Shaping a nanobody against ribosomal protein uL23

A phenylalanine in a helix of the target is the landmark of this site, a greasy ring with a polar glutamine beside it in the sequence. The target is large ribosomal subunit protein uL23 from Puniceicoccales, and the binder is a nanobody. Every structure here, and every verdict on binding, comes from computation rather than measurement.

Target sequence: MAHAANILIEPLLTEKATEAQSNLNQYTFKVMPHANATAIKQAIEEQFEVKVEAVQTVNVKPKFKMNRMRRGVIARRTPYKKAIVRLKEGQTIELV

Starting nanobody, numbered sequentially rather than by an antibody scheme: EVQLVESGGGLVQAGGSLRLSCVASGILSDNDWLAWYRQPPGNERDWVATIVRRYATYADSVKGRFTVSRDNAKNTLYLQMNSLEPEDTATYYCWDARRRIWGQGTLVTVSS

Predicted complex (target, then binder):
């Protein structure tokens, strides 16, 4: 099921992402790593009742640093995918 | 570690109302994607409702009868269930997408 709760993790609200909202009508989300563009589009359209024009994805590998004096994993790794979603002209999502 | 604890379930007659609560042991953010699911006896867990900020969406079977809301000051997610039907009988779970955690569930039984 391409349901939003199974696809979308959280919006990303960095300064760069916020500028993309204002300038390009683009919204950035952290999504499950196995989500494809079609599923992301569907999830966004259903959750926010908007029409998505384009979706771009970036697979983000977790950064991992190992202290040679302290063996083992200091932080758990959770791979995720970043989705950049452009809405049809005249549509917006209020995330700020 | 954040934990989710549901409450408010019970036995109710058809046409009645219940309000479920899901209390988080950690701080909830407006941008957390929170959801309610339910698992009817002997069936798979089904999605009920999702909320992020003020945007709420519902399964077709519960639209107009159920309302999801949140109170971040209390770290609580709510599900107001009205016009309950026997088919709404299930164990209800809350879900936090960012943390990928479920609550333990609260049983709702709707009698005829």
């Amino acid at each position: 099921m391409a349901h939003a709760a199974n696809i979308l993790i959280e919006p990303l609200l960095t300064e760069k992402a916020t500028e993309a909202q204002s300038n390009l009508n683009q919204y950035t989300f952290k999504v499950m790593p196995h989500a494809n563009a079609t599923a992301i589009k569907q999830a966004i359209e259903e959750q926010f009742e908007v029409k998505v024009e384009a979706v771009q994805t970036v697979n983000v590998k977790p950064k991992f640093k190992m202290n040679r004096m302290r063996r083992g994993v200091i932080a758990r790794r959770t791979p995720y995918k970043k989705a950049i979603v452009r809405l049809k002209e005249g549509q917006t999502i209020e995330l700020v | 570690e954040v934990q989710l604890v549901e409450s408010g379930g019970g036995l109710v007659q058809a046409g009645g109302s219940l309000r479920l609560s899901c209390v988080a042991s950690g701080i909830l953010s407006d941008n957390d994607w929170l959801a309610w699911y339910r698992q009817p006896p002997g069936n798979e867990r089904d999605w009920v409702a999702t909320i992020v900020r003020r945007y709420a969406t519902y399964a077709d079977s519960v639209k107009g009868r159920f309302t999801v809301s949140r109170d971040n000051a209390k770290n609580t997610l709510y599900l107001q269930m009205n016009s309950l039907e026997p088919e709404d009988t299930a164990t209800y779970y809350c879900w936090d997408a960012r943390r990928r955690i479920w609550g333990q569930g609260t049983l709702v039984t709707v009698s005829s």

The landmark is the target's F48, next to Q47. In the starting model, the binder's CDR1 loop reaches these residues and the stretch from L8 to P11. CDR2 lies along Q47, F48 and the target's tail, I93 to V96, while CDR3 meets A5, E10 and M32. Each candidate is made from the running best and compared with it. Replacements always refer to the binder.

The first candidate is N31S+A56S. N31, in CDR1, rests on the target's P11, and A56, in CDR2, only grazes Q47. Predicted affinity falls. No reliable binding arrangement emerges, so neither serine can be assigned contacts, and the cause of the loss stays open.

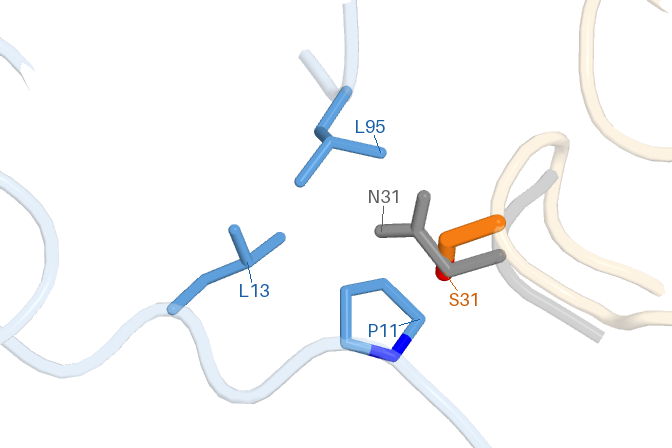
N31S near the target's P11, L13 and L95, with the old side chain gray, the new one orange and target residues blue. Only one of the repeated predictions is pictured each time, with dashes for its possible hydrogen bonds; the text follows the consensus of the predictions, so the two can differ.

R53K+A56T+T57F alters CDR2. R53 hydrogen-bonds to the backbone of the target's L95 and leans on L95 and V96; A56 skims Q47, and T57 lies against it. The combination is expected to hurt badly, and the model cannot place the binder with confidence. A phenyl ring may be too bulky at 57, though the other replacements could share the blame.

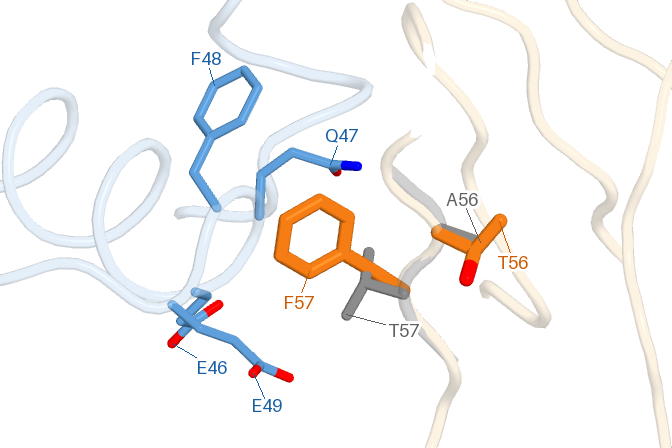
T57F and A56T laid onto the earlier pose, beside the target's E46 to E49.

Next comes R54L+Y55F+T57S, also in CDR2. R54 forms a salt bridge with the target's E94. Y55 sits against F48, I93 and E94 and hydrogen-bonds with Q47 and the E94 backbone, while T57 touches Q47. Predicted affinity decreases, and the pose is uncertain. Leucine cannot pair with a carboxylate, which makes the missing salt bridge a reasonable suspect.

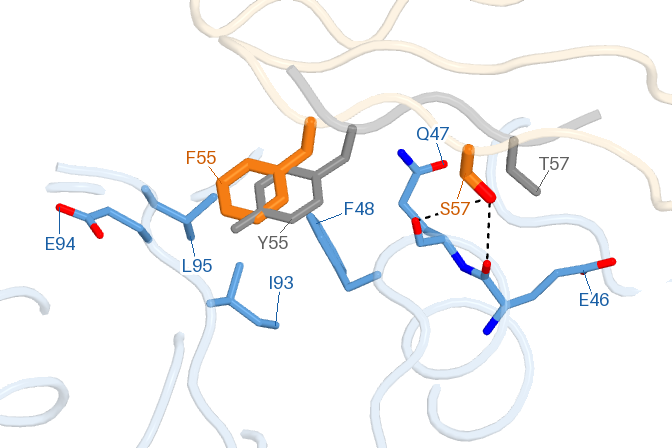
Y55F and T57S near the target's Q47, F48, I93 and E94.

T50L+A97W+R100N spans CDR2 and CDR3. T50 brushes the target's A5 and Q47, A97 brushes L8 and I9, and R100 lies on M32. This set is predicted to destabilize the complex severely. There is no dependable structure to inspect, but asparagine lacks arginine's reach and charge, and two enlarged side chains may be hard to fit at once.

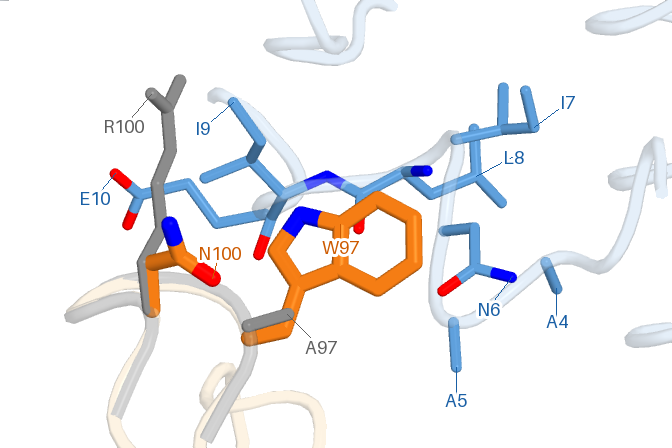
A97W and R100N laid onto the earlier pose, near the target's A4 to E10.

A97I+R100T revisits the CDR3 pair, where alanine lightly meets the target's L8 and I9 and arginine covers M32. Predicted affinity falls steeply, with no settled pose. This candidate and the previous one both shorten residue 100, hinting that the long arginine matters, although both also change 97.

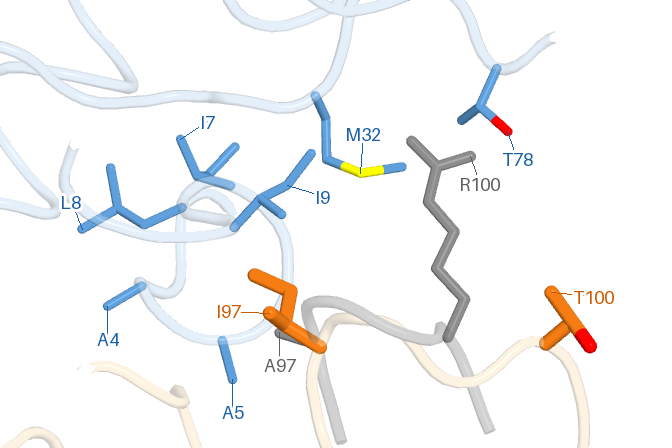
R100T and A97I laid onto the earlier pose, near the target's L8, I9 and M32.

W33Y+R53I+Y55F+R98A touches all three loops. W33 nestles among the target's A4, L8 to P11, F29, Q47 and F48. R53 bonds to the L95 backbone, Y55 lies on F48, I93 and E94, and R98 makes a salt bridge with E10. These replacements are expected to hurt greatly, and their contacts cannot be trusted. Possible costs include the lost charge pair and a hydroxyl pushed into largely nonpolar surroundings at 33.

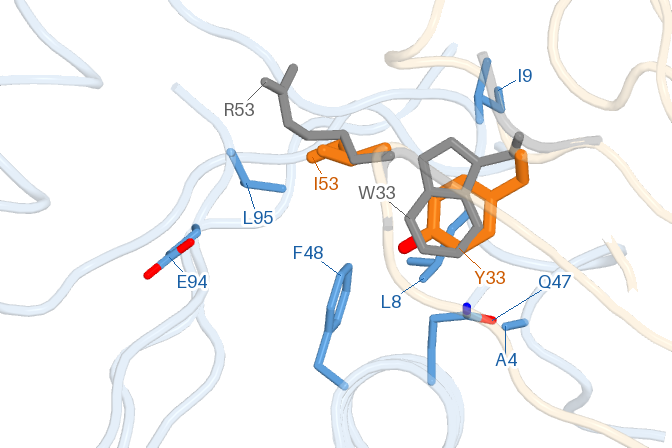
W33Y and R53I laid onto the earlier pose, with the target's L8, I9, F48 and L95.

In D32S+A56T+T57S+A97F, the old D32 has no lasting contact with the target, A56 and T57 adjoin Q47, and A97 just reaches L8 and I9. Predicted affinity is essentially unchanged, so the starting design remains the running best. The binder docks differently, however: S57 hydrogen-bonds to the target's N6 and the L8 backbone, T56 grazes N6, and F97 lies on P11. One set of contacts seems to have been traded for another of similar worth.

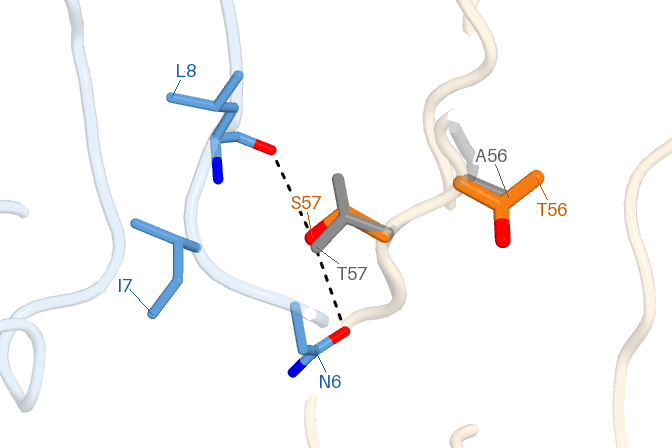
T57S and A56T by the target's N6, I7 and L8, with the old binder laid onto the new pose.

W33F+Y55F changes two aromatics. W33 occupies the patch around the target's L8 to P11, F29 and F48, and Y55 covers F48 and I93 while bonding to the E94 backbone. Predicted affinity rises, and this candidate becomes the running best. F33 keeps most of the patch but releases P11 and Q47. F55 loses E94 yet keeps F48, I93 and its own backbone bond to Q47, and the binder's T50 now presses on A5 and Q47. Smaller, purely nonpolar rings may let the surfaces sit closer, but neither replacement can claim the gain alone.

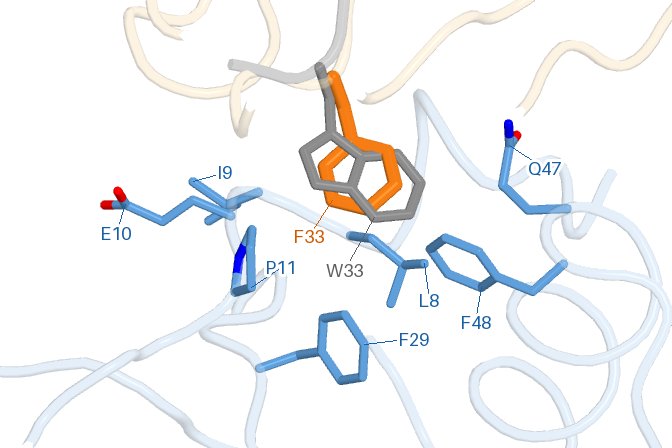
W33F among the target's L8 to P11, F29, Q47 and F48.

On this new background comes I51L+R53W+R54G. I51 hardly meets the target's Q47, R53 now bonds to the backbone of E94 through V96, and R54 pairs with E94. Predicted affinity drops sharply. W53 spreads over P11, F29, F48, I93 and L95, but L51 and G54 hold nothing steadily, and the binder's T50 and W95 lose their grip on A5. The new packing apparently cannot repay the lost salt bridge and hydrogen bonds, and glycine may also loosen the loop.

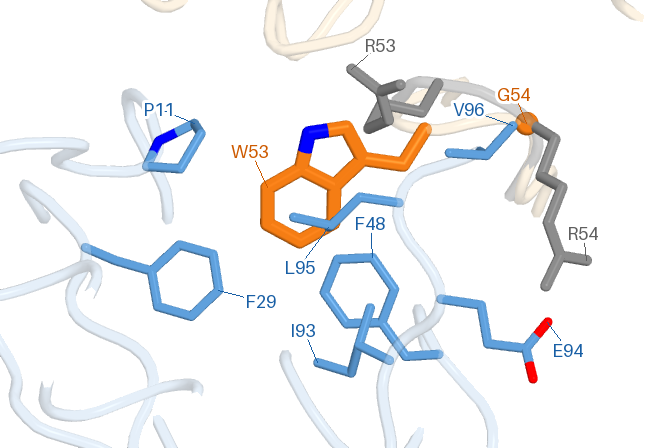
R53W and R54G with the target's P11, F29, F48 and I93 to V96.

R53N+R54N swaps the same arginines, one bonded to the backbone of the target's tail and the other to E94, for short amides. The pair is predicted to destabilize the complex strongly, leaving no credible pose. Asparagine can hydrogen-bond, but it presumably offers too little surface for L95 and has no charge for E94.

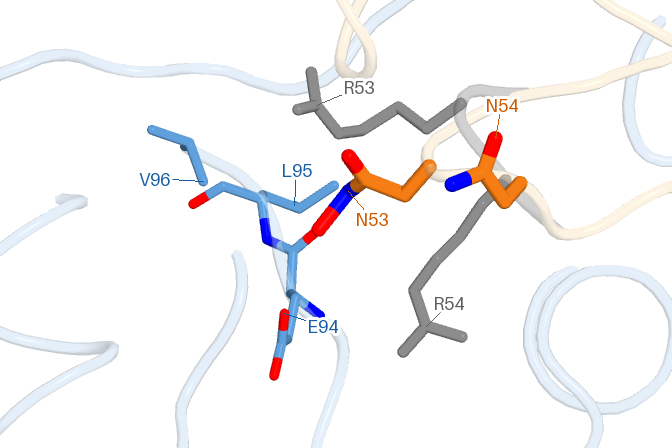
R53N and R54N beside the target's E94, L95 and V96.

R53Y+T57S+A97F starts from R53 on the backbone of the target's tail, T57 on Q47, and A97 in faint contact with A5, L8, I9 and M32. Predicted affinity increases greatly, making this the running best. The binder shifts: Y53 lies on L13, L95 and V96, S57 bonds to the Q47 backbone and touches E49, and F97 covers A4, A5, L8 and I9. The binder's F33 gains P11 but leaves A4 and F29, and its N31 leaves P11. Both new rings probably bury nonpolar target surface, and this time R54 is retained. T57S and A97F also appeared in the neutral candidate, but with different partners, so the credit cannot go to R53Y alone.

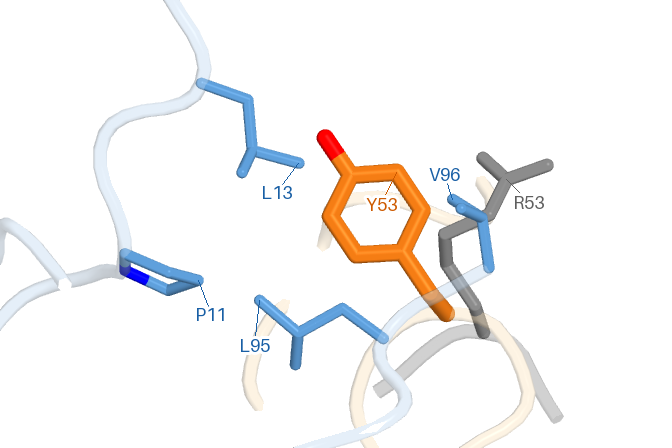
R53Y near the target's P11, L13, L95 and V96, with the old binder laid onto the new pose.

F55L+S57Y replaces the ring on the target's F48 and I93 and the serine bonded to Q47. Predicted affinity falls a long way, and no convincing complex forms. Leucine may cover F48 less well than a flat ring does. The result also echoes the T57F candidate, suggesting little room at 57.

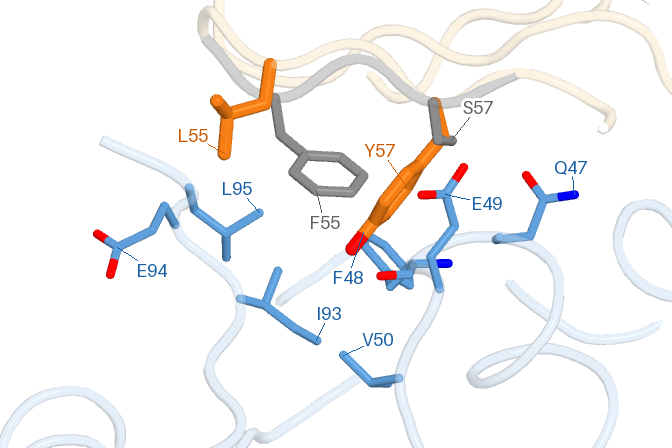
F55L and S57Y laid onto the earlier pose, near the target's Q47, F48, E49 and I93.

Now consider F33S+V52P+F97S+R98F. F33 contacts the target's L8 to P11 and F48, V52 meets P11 and F48, and F97 covers A4, A5, L8 and I9. R98 pairs with E10 and forms a backbone bond with I9. The changes are expected to hurt severely, and the binder's placement is unresolved. Serines would likely leave the nonpolar patch bare, phenylalanine cannot replace the salt bridge, and proline may distort CDR2.

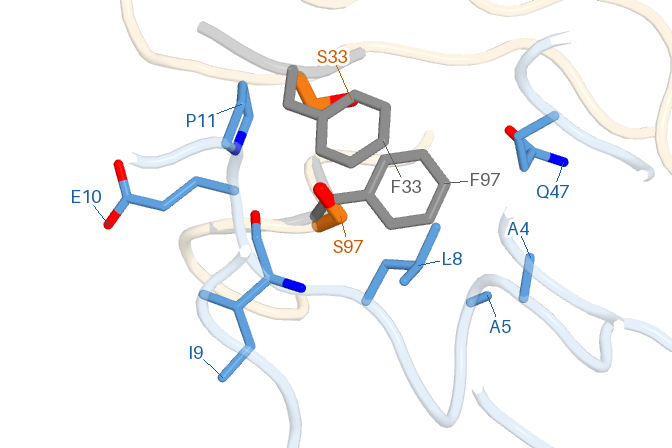
F33S and F97S laid onto the earlier pose, by the target's A4, A5 and L8 to P11.

F33I+V52F+Y53V redistributes hydrophobic bulk. F33 and V52 share the target's P11 and F48, while Y53 rests on L13, L95 and V96. Predicted affinity decreases heavily, without a trustworthy pose. All the new side chains are nonpolar, so shape is the likelier problem: rings vanish from 33 and 53, and one appears where a compact valine fitted.

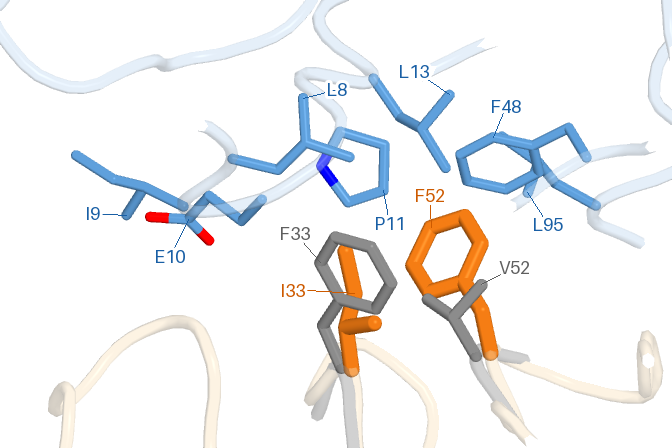
F33I and V52F laid onto the earlier pose, near the target's I9, P11, L13 and F48.

S57V+R100E changes two hydrogen-bonding side chains. S57 bonds to the backbone of the target's Q47, and R100 now bonds to the backbone of A5 and L8 while lying on M32. This is predicted to destabilize the complex greatly, and no firm arrangement is found. Neither valine nor glutamate has a side-chain hydrogen-bond donor, and the new negative charge may be unwelcome near backbone carbonyls.

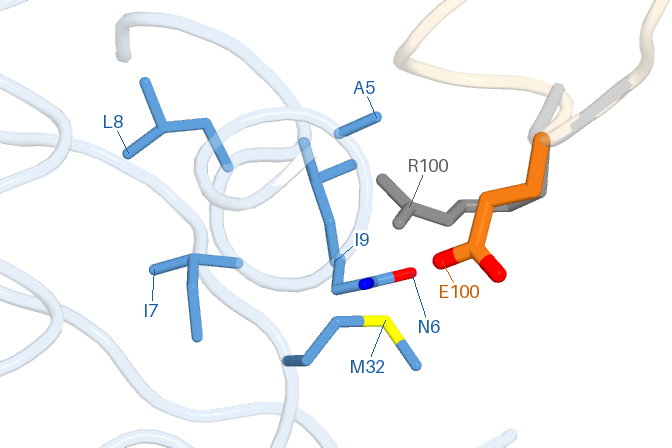
R100E laid onto the earlier pose, beside the target's A5, L8 and M32.

N31S+T50V+F55Y+F97V ranges over all three loops. N31 currently has no stable contact, T50 hydrogen-bonds to the target's Q47, F55 lies on F48 and I93, and F97 spans A4, A5, L8 and I9. Predicted affinity rises, giving a new running best. The binder shifts again. S31 reaches P11, V50 touches A5 and bonds to Q47 through its backbone, and V97 holds A5 and I9. Y55 keeps its packing and regains bonds to Q47 and the E94 backbone, while F33 recovers A4 and F29 but leaves F48. The gain probably reflects a better joint fit. N31S was earlier part of a loss, and F55Y undoes part of a gain, a reminder that replacements depend on their company.

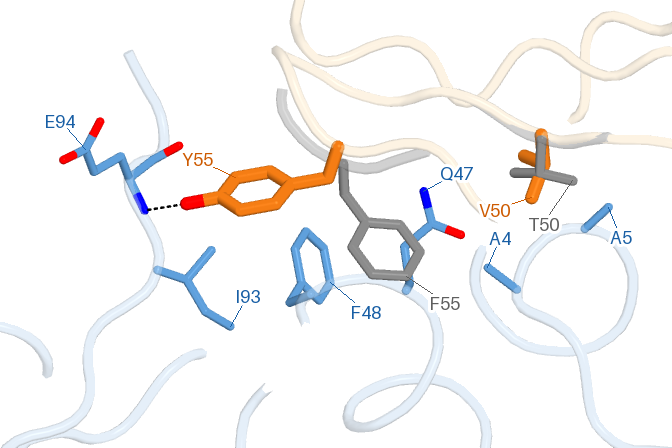
F55Y and T50V near the target's A5, Q47, F48, I93 and E94, with the old binder laid onto the new pose.

That candidate is the overall best, with a confidently modelled interface and far higher predicted affinity than the start. It carries N31S+W33F+T50V+R53Y+T57S+A97V.

Final nanobody: EVQLVESGGGLVQAGGSLRLSCVASGILSDSDFLAWYRQPPGNERDWVAVIVYRYASYADSVKGRFTVSRDNAKNTLYLQMNSLEPEDTATYYCWDVRRRIWGQGTLVTVSS

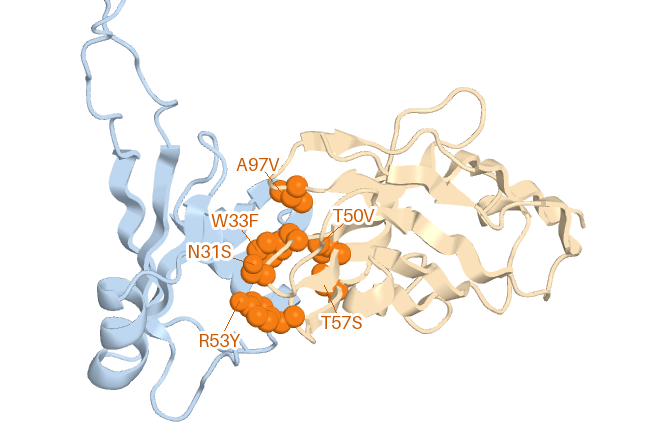
The whole final complex, target pale blue and binder pale orange, with side chains that differ from the start as orange spheres.

The predictions favor a binder that covers the target's nonpolar patches with well-sized side chains. Phenylalanine at binder position 33 suits L8 to P11 and F29, tyrosine at 53 suits L95 and V96, and tyrosine or phenylalanine at 55 suits F48 and I93. Compact valines at 50 and 52 fit against A5, Q47 and F48, while 97 accepts valine or phenylalanine over A5 and I9. Small serines serve at 31, by P11, and at 57, for a hydrogen bond to Q47.

The predictions also favor arginines at binder positions 54 and 98, paired with the target's E94 and E10. R100 seems worth keeping too, since every candidate replacing it fares much worse, although it shows no steady contact in the final model. Avoid removing these arginines, putting a large ring at 57, or stripping the rings from 33 and 55. Because every candidate combines replacements, each of these preferences remains an inference.